# A nanobody against a DUF5615 family PIN-like protein

The target is a bacterial DUF5615 family PIN-like protein, or possibly one domain of it: MVRLLTDEHIPPGLNQGIVARLPGLDIIRVHDVGLRTADDETILEWAGANGYVVVTYDRNTFPGFAYTRMAAGQAMPGLLVVDDHLPLGQAIDELAIVAYCTDEGELENRVVFLPLRPSG

The starting nanobody (VHH) is: EVQLVESGGGLVQAGGSLGLSCSASGLTVSIPVMGWYRQAPGKQREFVARILLVGITKYADTVKGRFTISRDNAKNTVYLQMNSLKPEDTAVYYCSSLLTISREYWGQGTLVTVSS

Computed backbone of the complex, before any changes:
């Protein structure tokens, strides 16, 4: 399973709900690793060094930093951008499916928006 | 009620090709995960391939490079193109659909026989 790092804006209830469905999932918060106030670039750098897929509500700026890392050949294990208008239960379901169905490294260099949409 | 219907099974000679399809009915929404499993006589069911709604694919090591999974999201249909078939690929192939991690649906299976 992929390993998840949630940013400061992801509510604790989302992490708790995912763990309830996937008890073996490695999911941590930026708070748990001393990154509560870190900027997006610092979070992505830490996630790259430690093999974590970042989970964020920030569709406006976070994807740009992820794309910049990929263009520079820097480690980017994945970015999951959750629509902050999703009901919490649906966000938990979407993230649980992604985590359950993907192995470590499978989201490398990918920015995935949730809810899941057809890839064309 | 969600129903999965597989088709395309049959007898084929080693080195040949066969295409499987599976259509899901009873849903008005796209299925997040669709996949294929297989069970040979006297063996446990094993993973073959799966595809996410966003197109990310995974294959068992034993089929990589020979099998291709694809899907038609508008029809809730998943396909498995099997090339370079071996006698070891002989099995009943089952379609699966995962709506949530607790809502998984299975087809009845379609038999694939690969003769040497």
């Amino acid at each position: 399973m992929v390993r998840l790092l949630t940013d400061e804006h992801i509510p604790p209830g989302l992490n708790q709900g995912i763990v309830a469905r996937l008890p073996g999932l490695d999911i941590i918060r930026v708070h748990d690793v001393g990154l509560r106030t870190a900027d997006d670039e610092t979070i992505l750098e830490w996630a790259g060094a430690n093999g974590y897929v970042v989970v964020t509500y920030d569709r406006n700026t976070f994807p740009g930093f992820a794309y910049t890392r990929m263009a520079a050949g820097q480690a980017m294990p994945g970015l999951l951008v959750v629509d902050d208008h999703l009901p919490l239960g649906q966000a938990i379901d979407e993230l649980a499916i992604v985590a359950y169905c993907t192995d470590e490294g499978e989201l490398e260099n990918r920015v995935v928006f949730l809810p899941l949409r057809p890839s064309g | 009620e969600v129903q999965l219907v597989e088709s395309g099974g049959g007898l084929v000679q080693a080195g040949g090709s066969l295409g499987l399809s599976c259509s899901a009915s009873g849903l008005t929404v796209s299925i997040p995960v669709m996949g294929w499993y297989r069970q040979a006589p006297g063996k446990q069911r094993e993973f073959v391939a799966r595809i996410l709604l966003v197109g990310i694919t995974k294959y068992a090591d034993t089929v990589k490079g020979r099998f291709t999974i694809s899907r038609d999201n508008a029809k809730n249909t998943v396909y498995l193109q099997m090339n370079s078939l071996k006698p070891e690929d002989t099995a009943v192939y089952y379609c699966s659909s995962l709506l949530t991690i607790s809502r998984e649906y299975w087809g009845q299976g379609t038999l694939v026989t690969v003769s040497s």

The site on the target includes a helical face bearing Asp93, Ala96, Ile97, Tyr100 and Cys101, with Arg21 nearby. An acidic loop carrying Asp103 and Glu106 follows, then a strand with Arg110 and Val112, and the C-terminal tail from Leu116 to Ser119.

At the start, the binder's Pro32 and Val33 in CDR1 and Leu98 and Ile101 in CDR3 cover the helical face. Its CDR2 reaches from the acidic loop to the tail. Residues are numbered sequentially along each chain, not by an antibody scheme.

All structures here, and every gain or loss in binding, come from computation and have not been checked by experiment. Each candidate carries mutations in the binder and is compared with the reference, the best design up to that point.

## CDR2, the target's tail and the helical face

What happens when R50S+L53K changes two CDR2 residues of the starting design?

The candidate ranks far worse, and the model cannot place it reliably on the target. In the reference, binder Arg50 hydrogen-bonds to the backbone of target Cys101 and forms a salt bridge with Glu106, while binder Leu53 lies against the tail's Leu116, Arg117 and Pro118. Serine is probably too short to replace the arginine, and lysine brings a positive charge near target Arg117. Either could be responsible.

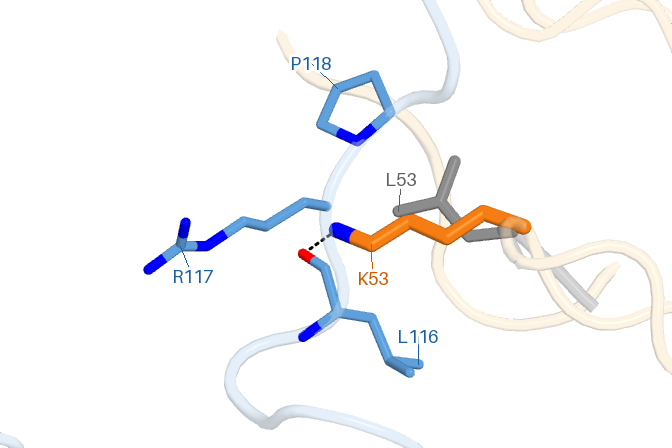
L53K beside target Leu116, Arg117 and Pro118, with the old side chain gray, the new one orange and target residues blue. Here and below, any dashes link polar atoms that lie close in one sampled model; the text counts only contacts that most of the models share.

How does L53E+L99F, in CDR2 and CDR3, compare?

It is a poorer predicted binder. Binder Glu53 still meets target Leu116 and Arg117 and hydrogen-bonds to the Arg117 backbone, but it gives up Pro118. Binder Phe99, like the leucine before it, only grazes target Ile97. The tail may prefer a nonpolar partner despite its arginine, although the two mutations cannot be separated.

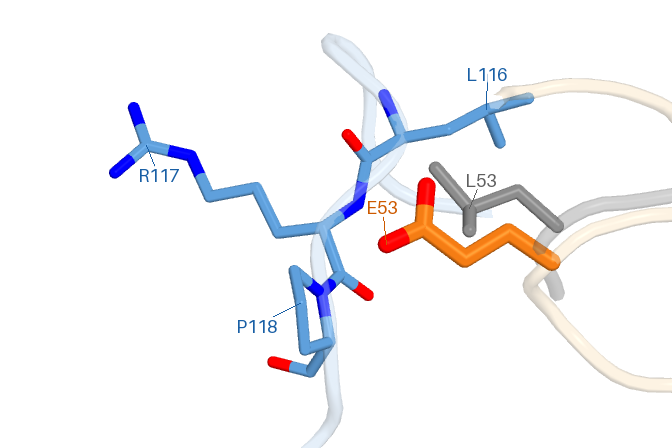
L53E with target Leu116, Arg117 and Pro118.

What comes of the conservative pair L53I+I101V?

This candidate scores above the starting design and becomes the reference. Binder Ile53 keeps the leucine's contacts along the tail. In CDR3, Val101 stays against target Ala96, Ile97 and Tyr100 but no longer reaches Leu22. Both positions remain hydrophobic, and a subtly better fit is plausible, but the contacts neither explain the gain nor assign it to one mutation.

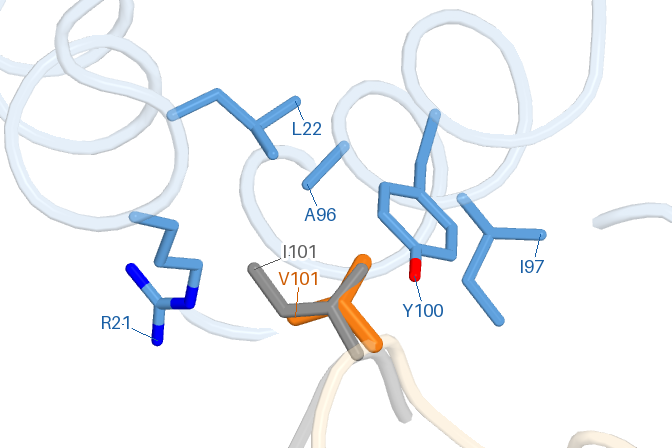
I101V among target Arg21, Leu22, Ala96, Ile97 and Tyr100.

## CDR2 along the acidic loop and strand

Does T57I, at the margin of the interface, make a difference?

It is expected to be a stronger binder, and Ile57 is carried forward. Threonine and isoleucine alike only brush target Glu106, so no new contact accounts for the result. The effect may lie within the nanobody, perhaps in how CDR2 is supported.

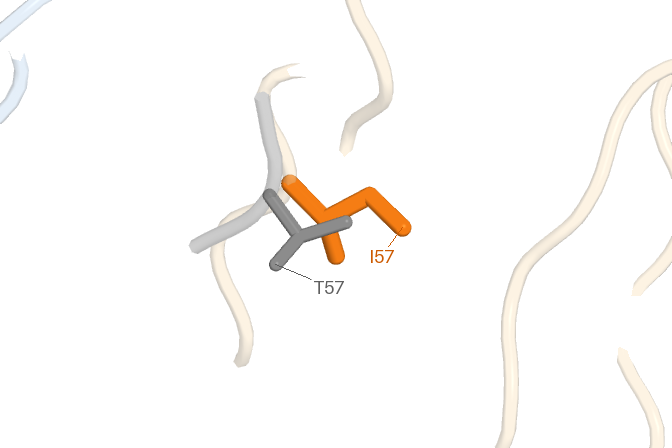
T57I, with no target residue near enough to be drawn.

How does the design respond to V33P+I56Y?

It ranks far worse. In CDR1, Pro33 adds target Ile97 to the valine's contact with Cys101, and in CDR2, Tyr56 extends beyond target Arg110 to Leu107 and Val112. However, the nanobody shifts: its Arg50 loses both the hydrogen bond and the salt bridge, and its Ile53 leaves target Pro118. The new contacts seem to come at the expense of more useful ones.

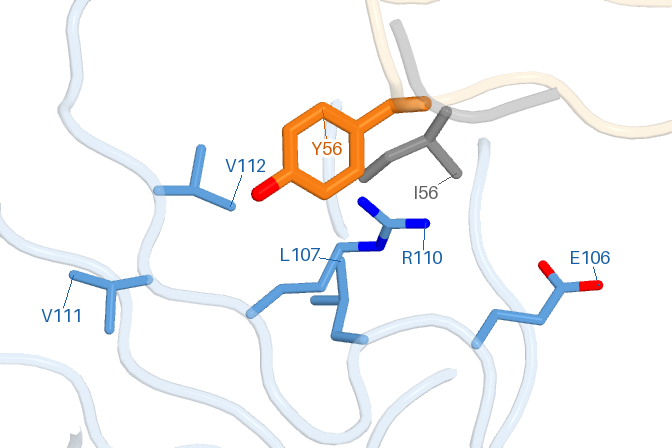
I56Y with target Glu106, Leu107, Arg110, Val111 and Val112.

Where does R50T+I53Q leave the design?

It scores far below the reference, with no dependable binding arrangement predicted. Threonine lacks the reach and charge that let binder Arg50 engage target Cys101 and Glu106. Glutamine puts a polar amide where binder Ile53 offers a nonpolar surface to the tail. As with R50S+L53K, two contact points change together, so their costs cannot be told apart.

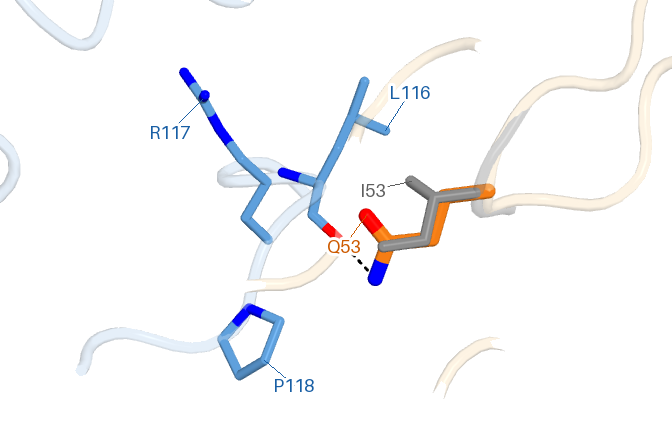
I53Q next to target Leu116, Arg117 and Pro118.

What does K58H do on its own?

The result is a poorer predicted binder. Binder Lys58 forms a salt bridge with target Asp103. Histidine instead hydrogen-bonds to Glu106 and the Cys101 backbone and rests against Thr102 and Glu106, while binder Arg50 loses its salt bridge to Glu106. The ring may intrude on the target groups that Arg50 uses. Extra hydrogen bonds evidently do not guarantee a better design.

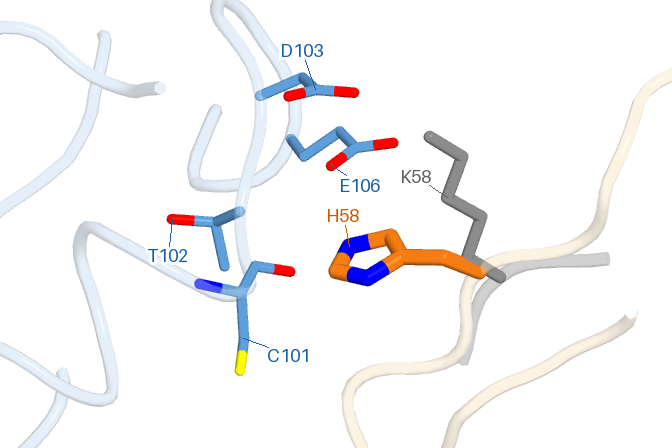
K58H with target Cys101, Thr102, Asp103 and Glu106.

And what of K58S+L98M, which pairs that position with one in CDR3?

The candidate ranks better, and both mutations join the reference. Binder Ser58 trades the salt bridge with target Asp103 for a hydrogen bond to Glu106. Binder Met98 touches target Tyr100 and Cys101, where leucine touched Ile97 and Tyr100, and its flexibility may suit this end of the helix. Neither mutation is tested alone.

Binder Arg50 again loses its salt bridge, but it keeps its backbone hydrogen bond and now lies against target Cys101. Neither salt bridge is therefore indispensable, and their loss may not be the whole explanation for K58H.

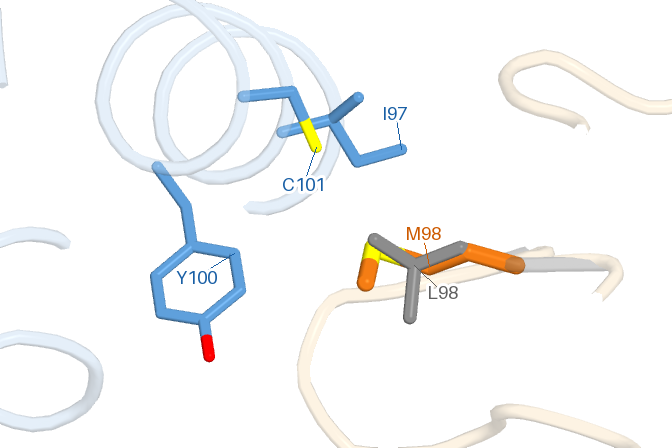
L98M beside target Ile97, Tyr100 and Cys101.

## The CDR2 turn and its neighbours

What follows from R50D+G55T?

The candidate ranks far worse, and its position on the target becomes uncertain. Aspartate cannot donate the hydrogen bond that binder Arg50 gives to the target Cys101 backbone, and it brings negative charge toward an acidic loop. Threonine adds a side chain at binder Gly55, which only skims target Arg110. Both are plausible liabilities.

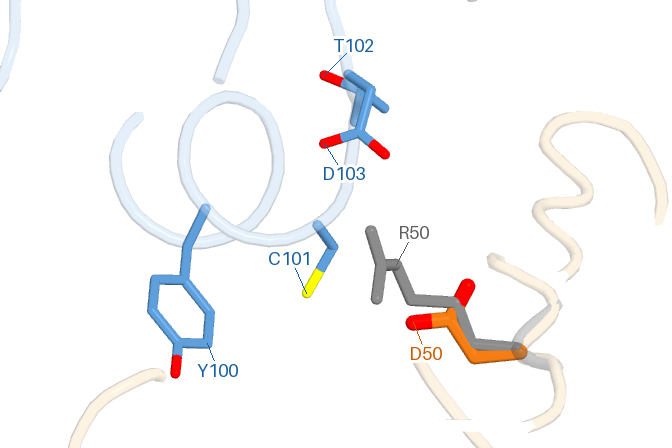
R50D, overlaid on the earlier design's pose, with target Tyr100, Cys101, Thr102 and Asp103.

How does I56E+V101Q fare, with polar side chains in CDR2 and CDR3?

It is expected to be a much weaker binder, and no convincing complex emerges. In the reference, binder Ile56 leans on target Arg110, and binder Val101 nestles among target Arg21, Ala96, Ile97 and Tyr100. Glutamate might in principle pair with Arg110, but both mutations remove hydrophobic surface, which probably outweighs any such attraction.

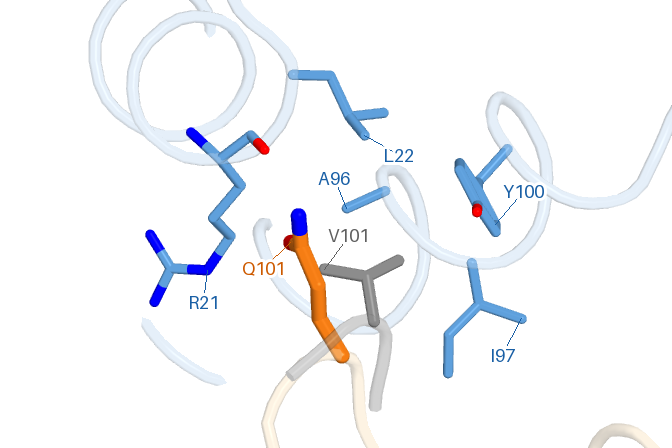
V101Q, overlaid on the earlier design's pose, with target Arg21, Leu22, Ala96, Ile97 and Tyr100.

What is the effect of G55T alone?

It scores far below the reference. Binder Thr55 gains a backbone hydrogen bond to target Arg110, but neighbouring Ile56 moves from Arg110 to target Val112. Glycine permits backbone angles that threonine resists, so the turn may be distorted. This mutation alone could explain the poor rank of R50D+G55T, although here the nanobody can still be placed on the target.

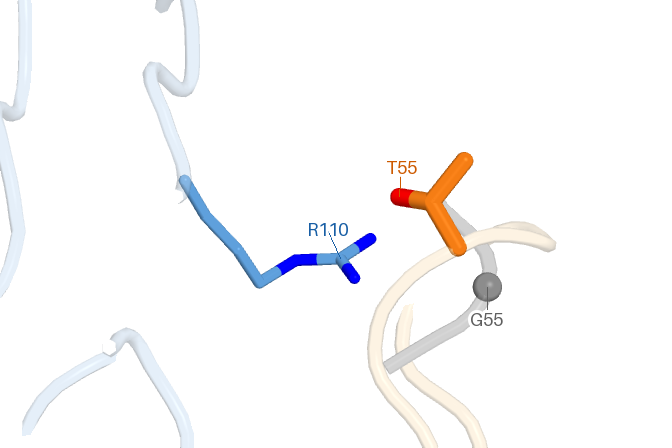
G55T near target Arg110.

What does I56G+I57R do just after the turn?

The candidate is a far poorer predicted binder. Glycine removes the binder side chain that rests on target Arg110, and Arg57 finds no lasting partner, even though Ile57 lies close to target Glu106. Both the lost packing and the removal of the favourable isoleucine at 57 may contribute.

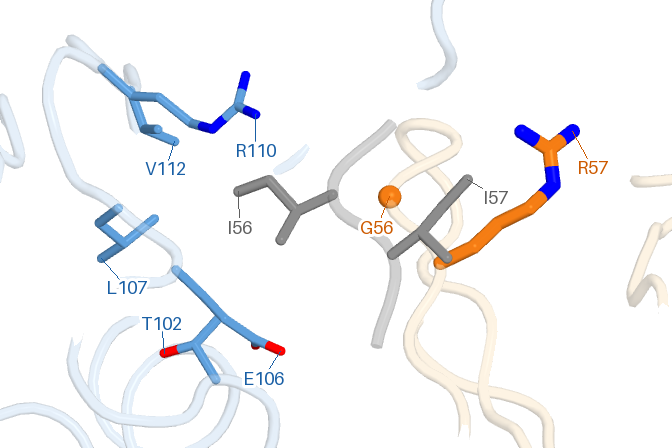
I56G+I57R with target Thr102, Glu106, Leu107, Arg110 and Val112.

## Charge and side-chain size across the site

How does S58K+R103E, which restores the CDR2 lysine and reverses a CDR3 charge, compare?

It ranks worse. Binder Lys58 replaces the serine's hydrogen bond with salt bridges to target Asp103 and Glu106, while binder residue 103 makes no consistent contact in either form. Across the site, binder Ile53 loses target Arg117 and Pro118. That loosening may outweigh the salt bridges, but it cannot be traced to either mutation.

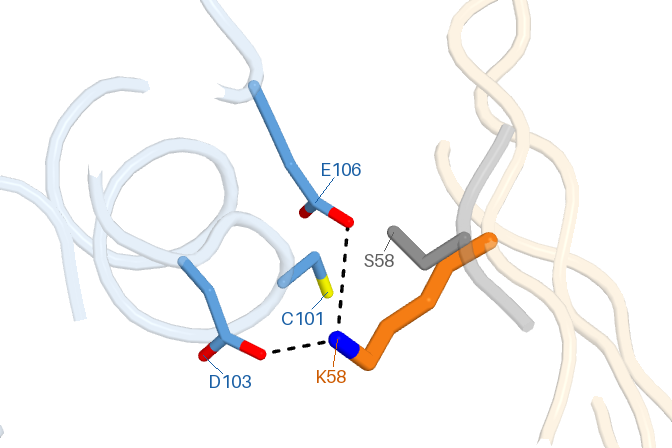
S58K with target Cys101, Asp103 and Glu106.

What changes with I53V?

The candidate scores about level with the reference, which keeps Ile53. Valine meets the same target residues, Leu116, Arg117 and Pro118, so isoleucine's extra carbon appears to add little.

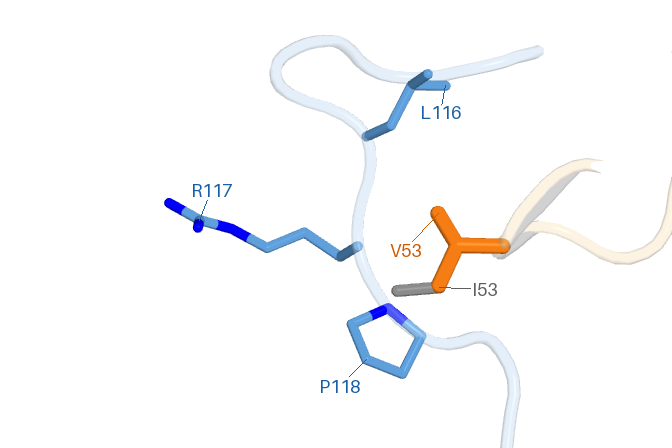
I53V against target Leu116, Arg117 and Pro118.

What happens when CDR3 takes T100N+V101K?

The candidate is expected to be a much weaker binder. Binder residue 100 moves from target Asp93 to Ile97. Binder Lys101 touches target Leu22 and Tyr100 but abandons Arg21, Ala96 and Ile97. A long, charged side chain probably suits this largely nonpolar patch poorly, though Asn100 may share the cost.

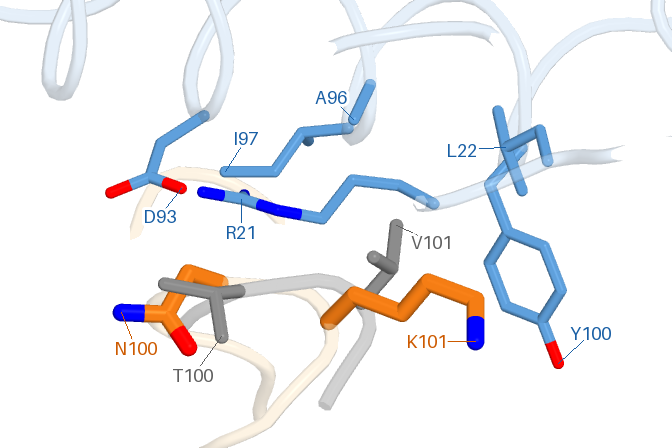
T100N+V101K with target Arg21, Leu22, Asp93, Ala96, Ile97 and Tyr100.

How do the larger hydrophobic residues of V33L+I57W fare?

This pair scores below the reference. Binder Leu33 touches target Cys101 just as valine does, and Trp57 makes no sustained contact with the target. Meanwhile, binder Ser58 loses its hydrogen bond to target Glu106, and Met98 loses target Cys101. The added bulk seems to displace neighbours without offering much in return.

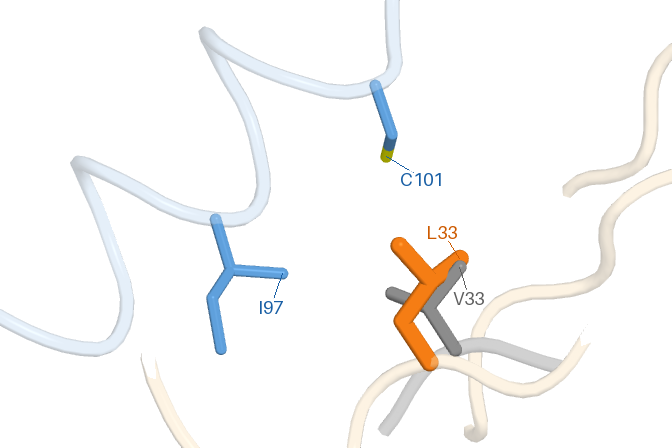
V33L beside target Ile97 and Cys101.

What is the outcome of I53F+G55A in CDR2?

It ranks far worse. Binder Phe53 keeps the tail contacts, and Ala55 only brushes target Arg110 and Leu116. New contacts appear at binder Ser30 and Leu52, but the binder's Val54, Ile56 and Thr100 part from target Leu116, Arg110 and Asp93, respectively. Given G55T, losing the glycine is a likely cause, although the bulky ring may also matter.

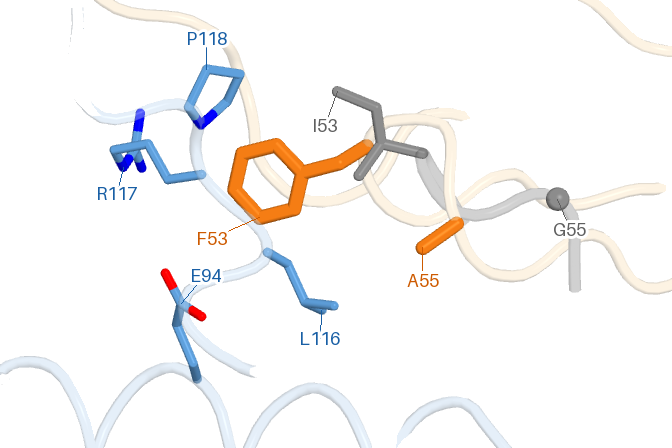
I53F+G55A with target Glu94, Leu116, Arg117 and Pro118.

## The whole interface

The best design carries L53I+T57I+K58S+L98M+I101V. It ranks far better than the start, and its interface is predicted with confidence.

Its sequence is: EVQLVESGGGLVQAGGSLGLSCSASGLTVSIPVMGWYRQAPGKQREFVARILIVGIISYADTVKGRFTISRDNAKNTVYLQMNSLKPEDTAVYYCSSMLTVSREYWGQGTLVTVSS

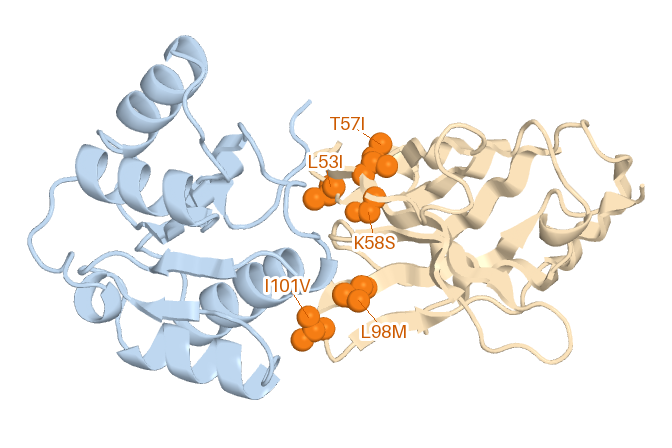
The whole final complex, with the target pale blue, the binder pale orange and the side chains that differ from the start as orange spheres.

## What this target wants from a binder

The predictions favor modestly sized nonpolar side chains on the target's helical face, supplied by binder Pro32, Val33, Met98 and Val101, with Thr100 beside target Asp93. Against the tail, they favor isoleucine or valine at binder position 53, supported by Val54 and framework Asn73. Binder Ile56 covers target Arg110, and isoleucine is preferred to threonine at 57 despite making little contact.

Near the acidic loop, the favored arrangement has binder Arg50 hydrogen-bonded to the target Cys101 backbone and a small Ser58 bonded to target Glu106. Every candidate lacking Arg50 loses a reliable placement, although each also carries another mutation.

The predictions argue against replacing binder Gly55 and against histidine at 58. Less directly, since the evidence comes from paired mutations, they disfavor polar or charged residues at 53, 56 and 101 and large aromatic rings in CDR2. A new hydrogen bond or salt bridge tends not to pay when it comes with the loss of established contacts elsewhere.